Student: The target is a Cro/C1-type HTH DNA-binding domain-containing protein from Treponema, with this sequence: MNLSAYIKQQGISVYSLSKKSAVPYTTLCSICNGTADVMECRVNTLVKIADSLGVNLLDLINSSLALPQKYNFINDEIRIEFTDLPKALKNTIKELEEYDRNNDTMFYECADMLYMMADRFLKDGAIDSETRDKLIMKYPIA

The starting binder is a nanobody, numbered sequentially along its chain: QVQLQESGGGLVQPGGSLRLSCAASGTIISRSIMGWYRQAPGKERELVASILPSGNTYYAESVEGRFTISRDNVKNTLYLQMNSLKPEDTAMYYCRDARYNSWGQGTQVTVSS

Co-folded model of the target and the binder:
């Protein structure tokens, strides 16, 4: 994907990227709206953008950016405080992450187990309903 | 070919105990989500217990505290220790390997006075 699509999917504003990269706001706007060709930018400008996003420079130049970590099943836009979770949920999430990295469809079976465990912990008061809902959204069963 | 062979079922009095075994071949049970399911006549098959590769376990509420799932990775065998058995535990018990969606033939457990 190009820079514009990448930052939109990452929830990064052009303004925040400008501040972090020290690239002028107008320069970034021109790249994102297509009035400036990324291939005609100074290399130093492209390096600043790539470094601030933590992406490969060639992927930026070729409009072949991918999300910082490719998730096969996990909805990475859902944020959860991992340190506050019961140990059984943490361990199950580690397994889900392994299945996701390996593109292993066992992810769906493991996510169903996570859902059943989370419902039990919600009933017991170990997690709240917001956390339970986020777990289901982040680790979908299909 | 995954093959799952259950054993250890039988007739037992209420309050008794049984240990079910599921000998597996063609799969490595420590790398799959393994489960015990049961089906009583006229009822749907239900999950009783599962064990994940990590060793995490899950139990149906109706059996929690009474049943224990475990595995022996050297023998490639899944176990279900059933204690404090009740008439409502009467069912055909099936072993499942979730990775291959493979089922055993089942072993009958009958709890009757």
């Amino acid at each position: 994907m190009n820079l514009s699509a990448y930052i939109k999917q990452q929830g990064i504003s052009v303004y925040s990227l400008s501040k972090k990269s020290a690239v002028p706001y107008t320069t970034l706007c021109s790249i994102c709206n297509g009035t400036a060709d990324v291939m005609e930018c100074r290399v130093n400008t492209l390096v600043k953008i790539a470094d601030s996003l933590g992406v490969n420079l060639l992927d930026l130049i070729n409009s072949s950016l991918a999300l910082p970590q490719k998730y096969n099943f996990i909805n990475d836009e859902i944020r959860i405080e991992f340190t506050d979770l019961p140990k059984a949920l943490k361990n199950t999430i580690k397994e889900l992450e392994e299945y996701d990295r390996n593109n292993d469809t066992m992810f769906y079976e493991c996510a169903d187990m996570l859902y059943m465990m989370a419902d039990r912990f919600l009933k017991d008061g170990a997690i709240d309903s917001e956390t339970r809902d986020k777990l289901i959204m982040k680790y979908p069963i299909a | 070919q995954v093959q799952l062979q259950e054993s250890g079922g039988g007739l037992v009095q209420p309050g008794g105990s049984l240990r079910l075994s599921c000998a597996a071949s063609g799969t490595i049970i420590s790398r799959s989500i393994m489960g015990w399911y049961r089906q009583a006549p006229g009822k749907e098959r239900e999950l009783v217990a599962s064990i994940l590769p990590s060793g995490n376990t899950y139990y149906a509420e109706s059996v929690e505290g009474r049943f224990t799932i475990s595995r022996d990775n050297v023998k490639n065998t899944l176990y279900l220790q059933m204690n404090s058995l009740k008439p409502e535990d009467t069912a055909m018990y099936y072993c499942r390997d979730a990775r291959y969606n493979s089922w055993g033939q089942g072993t009958q457990v009958t709890v009757s006075s």

Where does it sit?

Tutor: On a mostly helical surface, where the target's Met106, Cys110, Met113, Met116 and Met117 form a hydrophobic patch beside its acidic Glu95, Asp104 and Glu109 and basic Arg120 and Lys123. All structures and outcomes here are predictions, with no measurements behind them.

Student: The first trial makes S54Y and N56H in CDR2. Ser54 hydrogen-bonds to target Glu95, and Asn56 to target Thr92 and the Ala88 backbone. What happens?

Tutor: The pair is predicted to destabilize the complex severely, and no reliable binding mode emerges. Rings may fit poorly in place of these small polar groups. The starting design remains the parent sequence, which changes only when a trial improves on it.

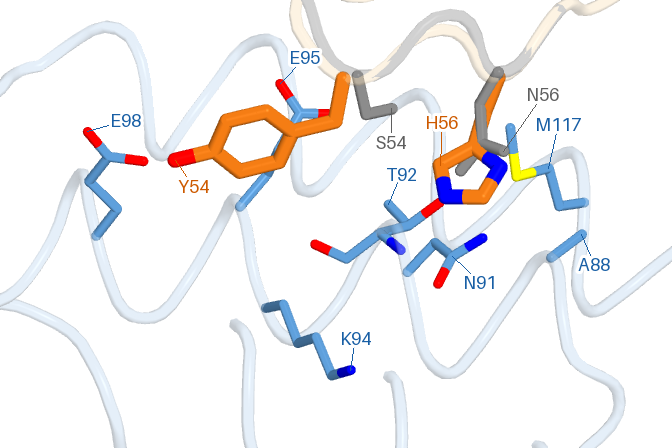
S54Y and N56H are overlaid on the parent pose near target Ala88, Thr92 and Glu95, with old side chains gray, new ones orange and target residues blue. Dashes in these pictures mark polar contacts in a single prediction; the discussion ignores those that don't recur across predictions.

Student: What about S54A with T57F? Ser54 has that bond to target Glu95, while Thr57 only grazes target Met117.

Tutor: Predicted affinity rises, and both mutations carry forward. Ala54 bonds to target Glu95 through its backbone, Phe57 still just grazes target Met117, and binder Glu61 gains contact with target Arg120. The serine hydroxyl seems dispensable here, though neither mutation can be credited alone.

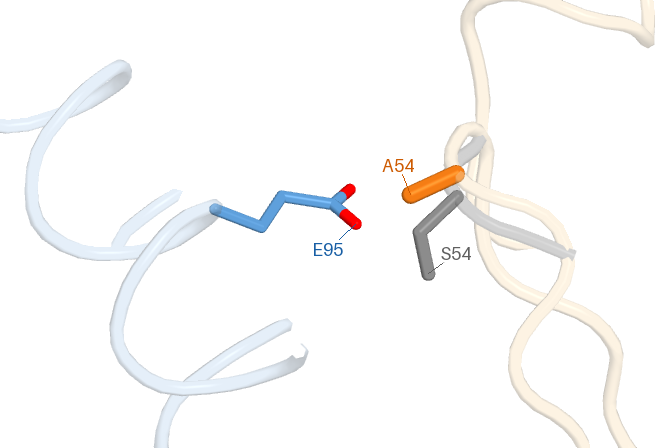
S54A is shown beside target Glu95.

Student: Next come P53H and N56H, where Pro53 rests against target Glu95 and Asn56 bonds to target Thr92.

Tutor: This is predicted to be strongly deleterious, leaving the binder's placement uncertain. Both trials containing His56 fare badly, which casts suspicion on that ring without isolating it.

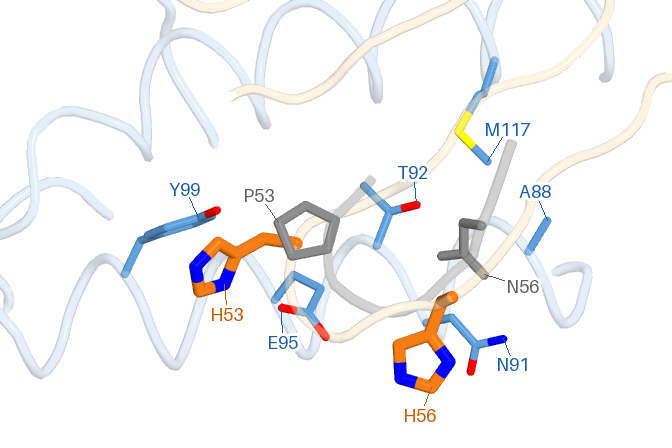
P53H and N56H appear with target Thr92, Glu95 and Tyr99.

Student: And A54S with Y59A? Both old residues hydrogen-bond through their backbones, Ala54 to target Glu95 and Tyr59 to target Arg120.

Tutor: The combination is predicted to stabilize the complex and becomes the parent sequence. Ser54 adds a side-chain bond to target Glu95, and Ala59 keeps its backbone bond, which needs no ring. Binder Leu52 gains target Cys110, while binder Leu47 and Ser50 lose target Met113. The restored hydroxyl may help, but so may removing the tyrosine.

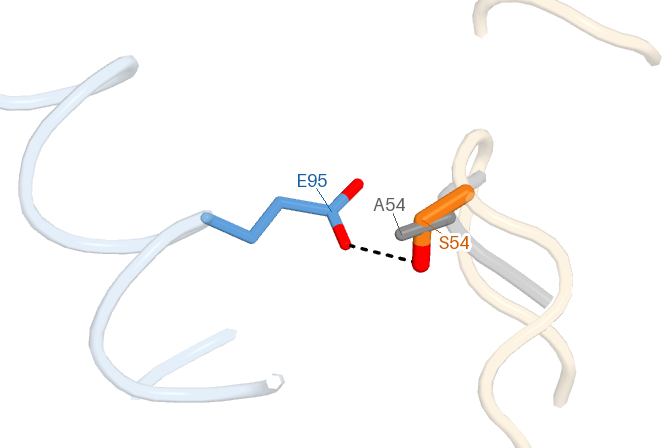
A54S is drawn next to target Glu95.

Student: How do L52F and Y58F fare? Leu52 contacts target Glu95, Cys110 and Met113. Tyr58 lies against target Met113, Met116 and Met117 and hydrogen-bonds to Arg120.

Tutor: Predicted affinity falls sharply. Phe52 keeps the same neighbors, but Phe58, lacking a hydroxyl, touches target Arg120 without bonding and loses Met113. Binder Asn56 also loses its bond to target Thr92. The missing hydroxyl is a plausible cause, as is extra bulk at 52.

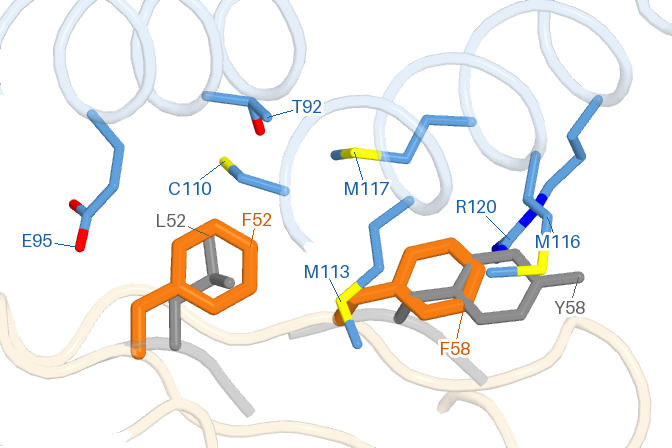
L52F and Y58F are shown among target Cys110, Met113, Met116 and Arg120.

Student: Then I33T and A59L. Ile33, in CDR1, sits against target Met106, Glu109 and Cys110, and the Ala59 backbone bonds to target Arg120.

Tutor: They are predicted to be highly deleterious, and no dependable pose results. Threonine is smaller and more polar than isoleucine, so it probably covers the sulfur-containing side chains less well. Leu59 could also contribute.

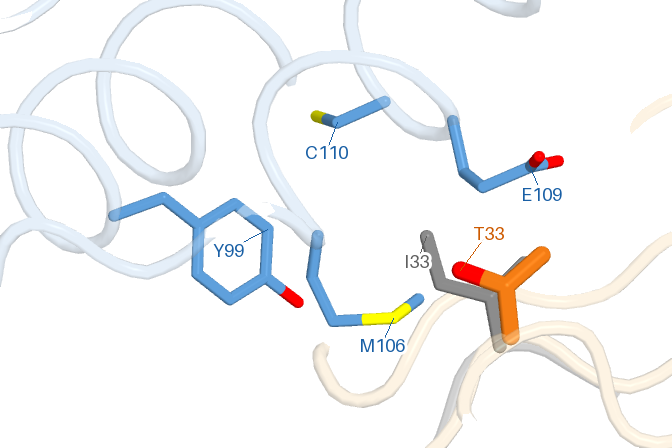
I33T appears with target Met106, Glu109 and Cys110.

Student: What of F57I with R99F? Phe57 brushes target Met113 and Met117. Arg99, in CDR3, forms a salt bridge with target Asp104 and leans on Met106.

Tutor: Predicted affinity drops steeply. The new contacts cannot be assigned with confidence, but phenylalanine has no charge to pair with aspartate, which may explain the loss.

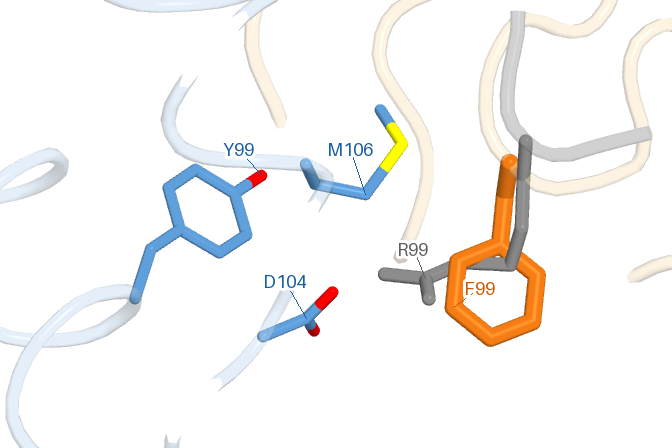
R99F is shown near target Asp104 and Met106.

Student: R96Y and R99S both change CDR3. Arg96 pairs with target Glu109, and Arg99 with target Asp104.

Tutor: Together they are predicted to destabilize the complex greatly, with no clear docking arrangement. Neither replacement can form a salt bridge, suggesting that this acidic edge wants positive charge, although the arginines' separate contributions are unresolved.

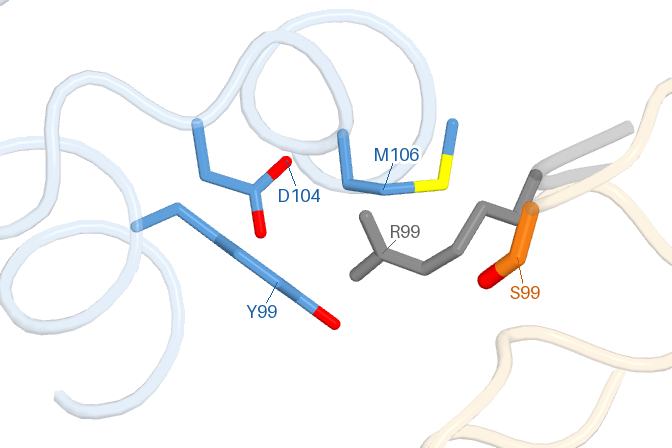
R99S is drawn with target Tyr99, Asp104 and Met106.

Student: And P53A with N56G? Pro53 now only skims target Glu95 and Tyr99, while Asn56 bonds to target Thr92.

Tutor: This pair is predicted to be beneficial and joins the parent sequence. The Ala53 backbone bonds to target Glu95, while Gly56 gives up the asparagine's bond and lightly touches target Met113 and Met117. Binder Ser50 regains target Met113, and binder Leu52 trades target Glu95 for Thr92. Replacing proline frees a backbone NH, and glycine permits tighter turns, so the loop may settle more comfortably.

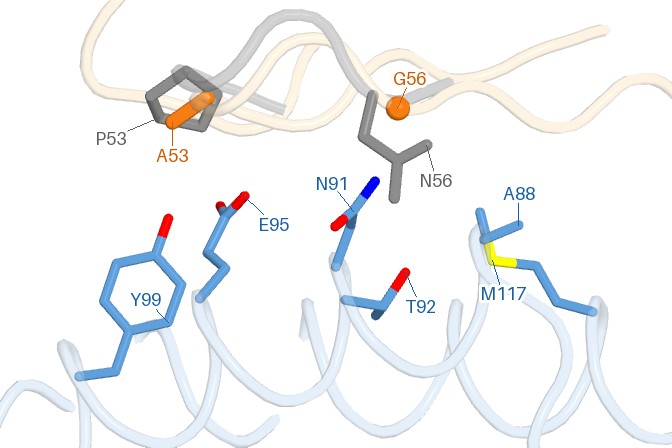
P53A and N56G appear near target Thr92, Glu95 and Met117.

Student: What do A53N and R99Y do? Ala53 has that backbone bond, and Arg99 engages target Asp104 and Met106.

Tutor: They bring a large fall in predicted affinity. Asn53 keeps the backbone bond, and Tyr99 still touches target Met106, but the salt bridge disappears. Binder Tyr58 also loses target Met113 and its bond to Arg120. As with phenylalanine, a ring at 99 seems a poor substitute for charge.

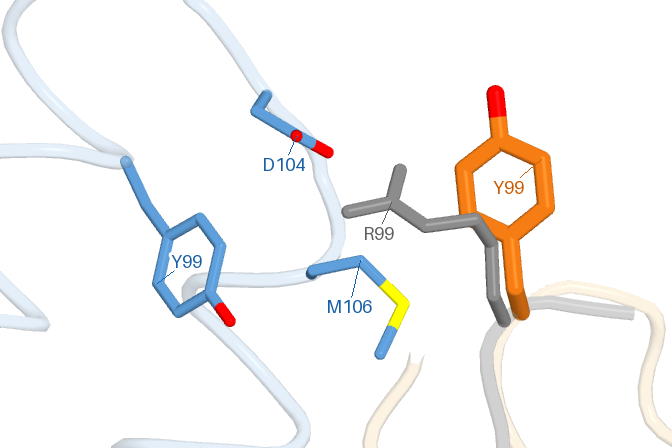
R99Y is shown beside target Asp104 and Met106.

Student: Consider A53K and S54T, where both old residues hydrogen-bond to target Glu95.

Tutor: Predicted affinity falls. Those bonds survive, Lys53 adds a salt bridge to target Glu98 and contact with Tyr99, and Thr54 nestles against target Glu95. The contacts don't explain this decline.

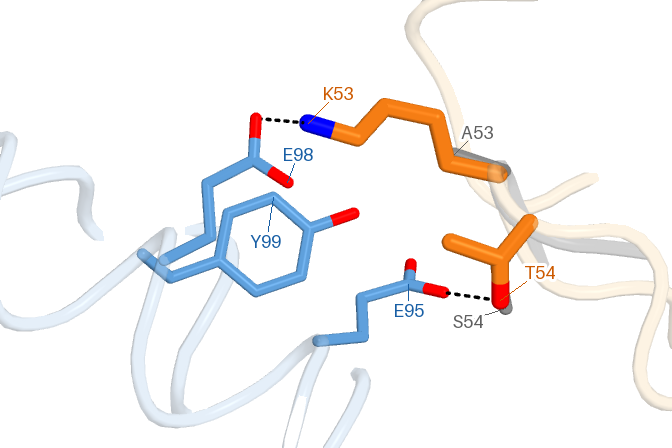
A53K and S54T are drawn with target Glu95, Glu98 and Tyr99.

Student: How about L52A with R99G? Leu52 now meets target Thr92, Cys110 and Met113, and Arg99 still meets target Asp104 and Met106.

Tutor: The change is predicted to be severely deleterious and yields no trustworthy pose. It probably strips away hydrophobic packing and charge pairing at once.

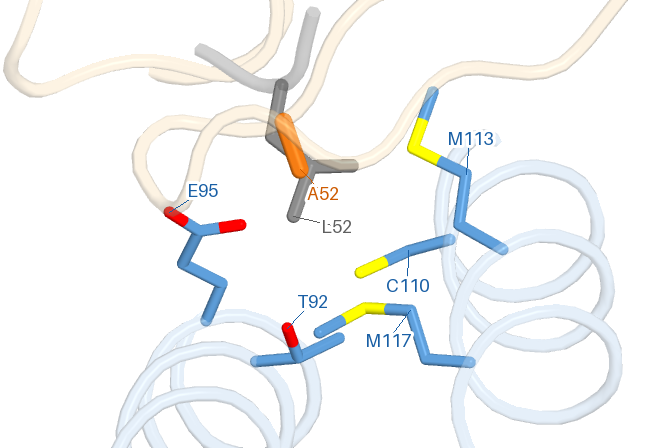
L52A appears among target Thr92, Cys110 and Met113.

Student: And S50I with L52I? Ser50 touches target Met113, and Leu52 has the neighbors just named.

Tutor: These are predicted to destabilize the complex heavily, and its geometry is unresolved. Isoleucine branches close to the backbone, so added bulk at 50 or altered shape at 52 may spoil the fit despite the hydrophobic surroundings.

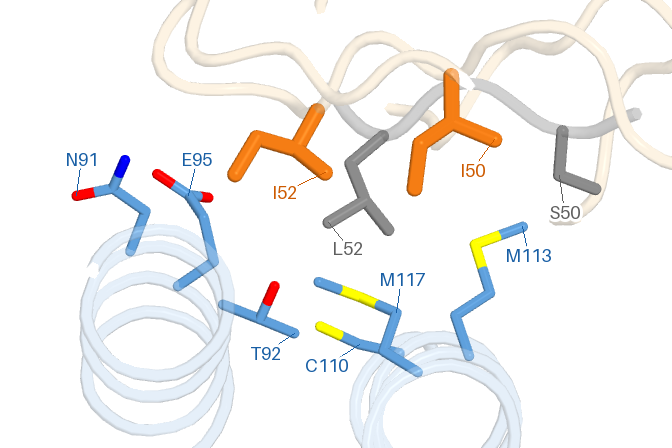
S50I and L52I are shown near target Thr92, Cys110 and Met113.

Student: Next are S54G and Y58R. Ser54 bonds to target Glu95, while Tyr58 covers target Met113 and Met116 and bonds to Arg120.

Tutor: Predicted affinity plunges, with no convincing placement. Arg58 would put positive charge beside the target's methionines and Arg120, a likely mismatch, and Gly54 may loosen the loop.

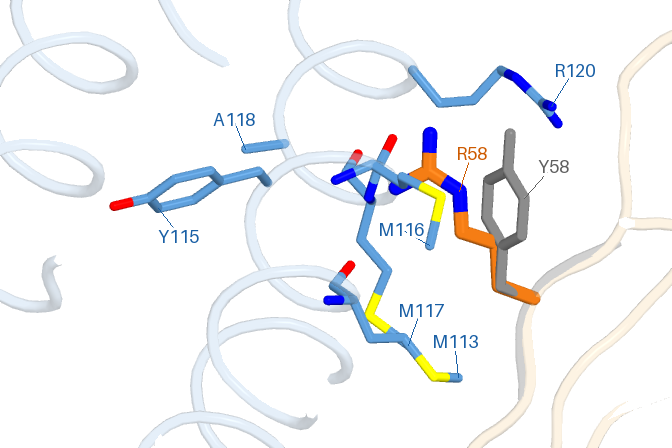
Y58R is overlaid on the parent pose near target Met113, Met116 and Arg120.

Student: What if that same tyrosine changes through Y58H, alongside S32G? Ser32 makes only glancing contact with target Met106.

Tutor: That is predicted to be deleterious. Gly32 has no persistent contact, and His58 keeps target Met113 and Met116 but loses the bond to Arg120. This echoes Phe58 and suggests that tyrosine's hydroxyl matters.

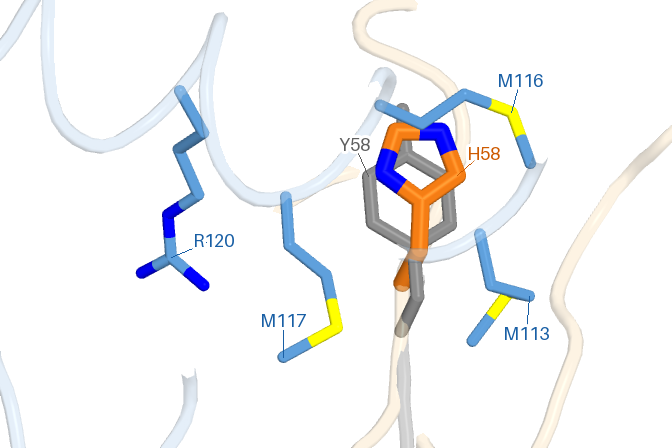
Y58H is drawn with target Met113, Met116 and Arg120.

Student: And S54K with G56M? Ser54 bonds to target Glu95 through backbone and side chain, and Gly56 skims target Met113 and Met117.

Tutor: Predicted affinity falls a long way. Lys54 keeps the backbone bond but exchanges the side-chain bond for a salt bridge to target Glu98, and Met56 reaches target Ala88 and Asn91. These contacts offer no clear explanation, though the turn may simply prefer small residues.

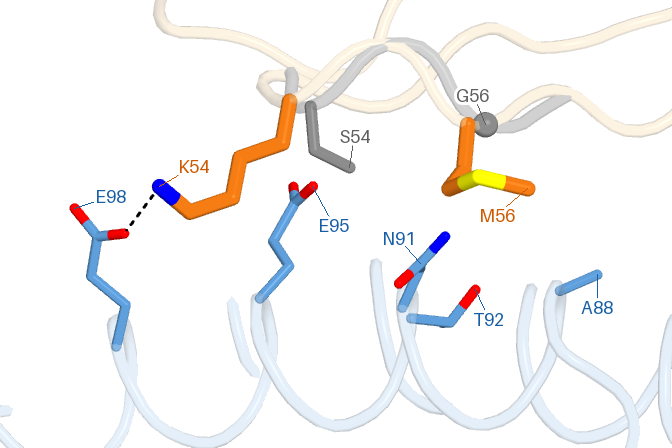
S54K and G56M appear with target Ala88, Asn91, Glu95 and Glu98.

Student: Which design is best overall?

Tutor: The one carrying P53A, N56G, T57F and Y59A, with predicted affinity far above the starting design's: QVQLQESGGGLVQPGGSLRLSCAASGTIISRSIMGWYRQAPGKERELVASILASGGFYAAESVEGRFTISRDNVKNTLYLQMNSLKPEDTAMYYCRDARYNSWGQGTQVTVSS

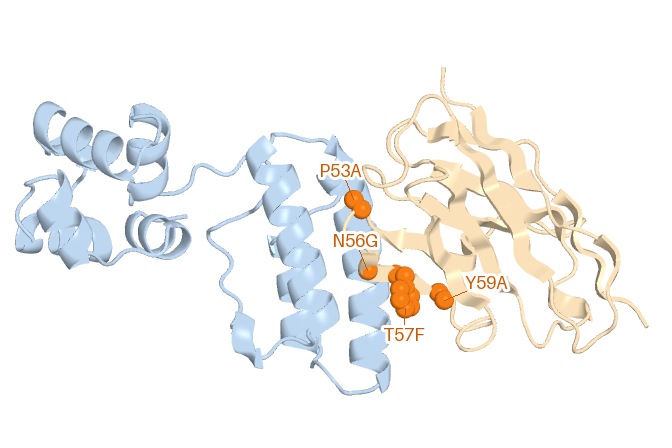
The final complex shows the target in pale blue and the binder in pale orange, with side chains that differ from the start as orange spheres.

Student: So what does this target want from a binder?

Tutor: The predictions favor aliphatic Ile33 and Leu52 against the target's hydrophobic patch, and Tyr58, whose ring covers target methionines while its hydroxyl can reach target Arg120. They favor positive Arg96 and Arg99 opposite target Glu109 and Asp104. Binder Glu61 and Glu64 pair with target Lys123 and Arg120, though no trial tests them.

In CDR2 they favor small residues: Ala53 and Ser54 bonding to target Glu95, with Ser50 and Gly56 nearby. Alanine suffices at binder position 59, where the backbone makes the bond. They disfavor crowding this loop, reshaping Leu52, making position 33 polar, or replacing Tyr58 or the CDR3 arginines. Because the mutations come in pairs, each single-position preference remains an inference.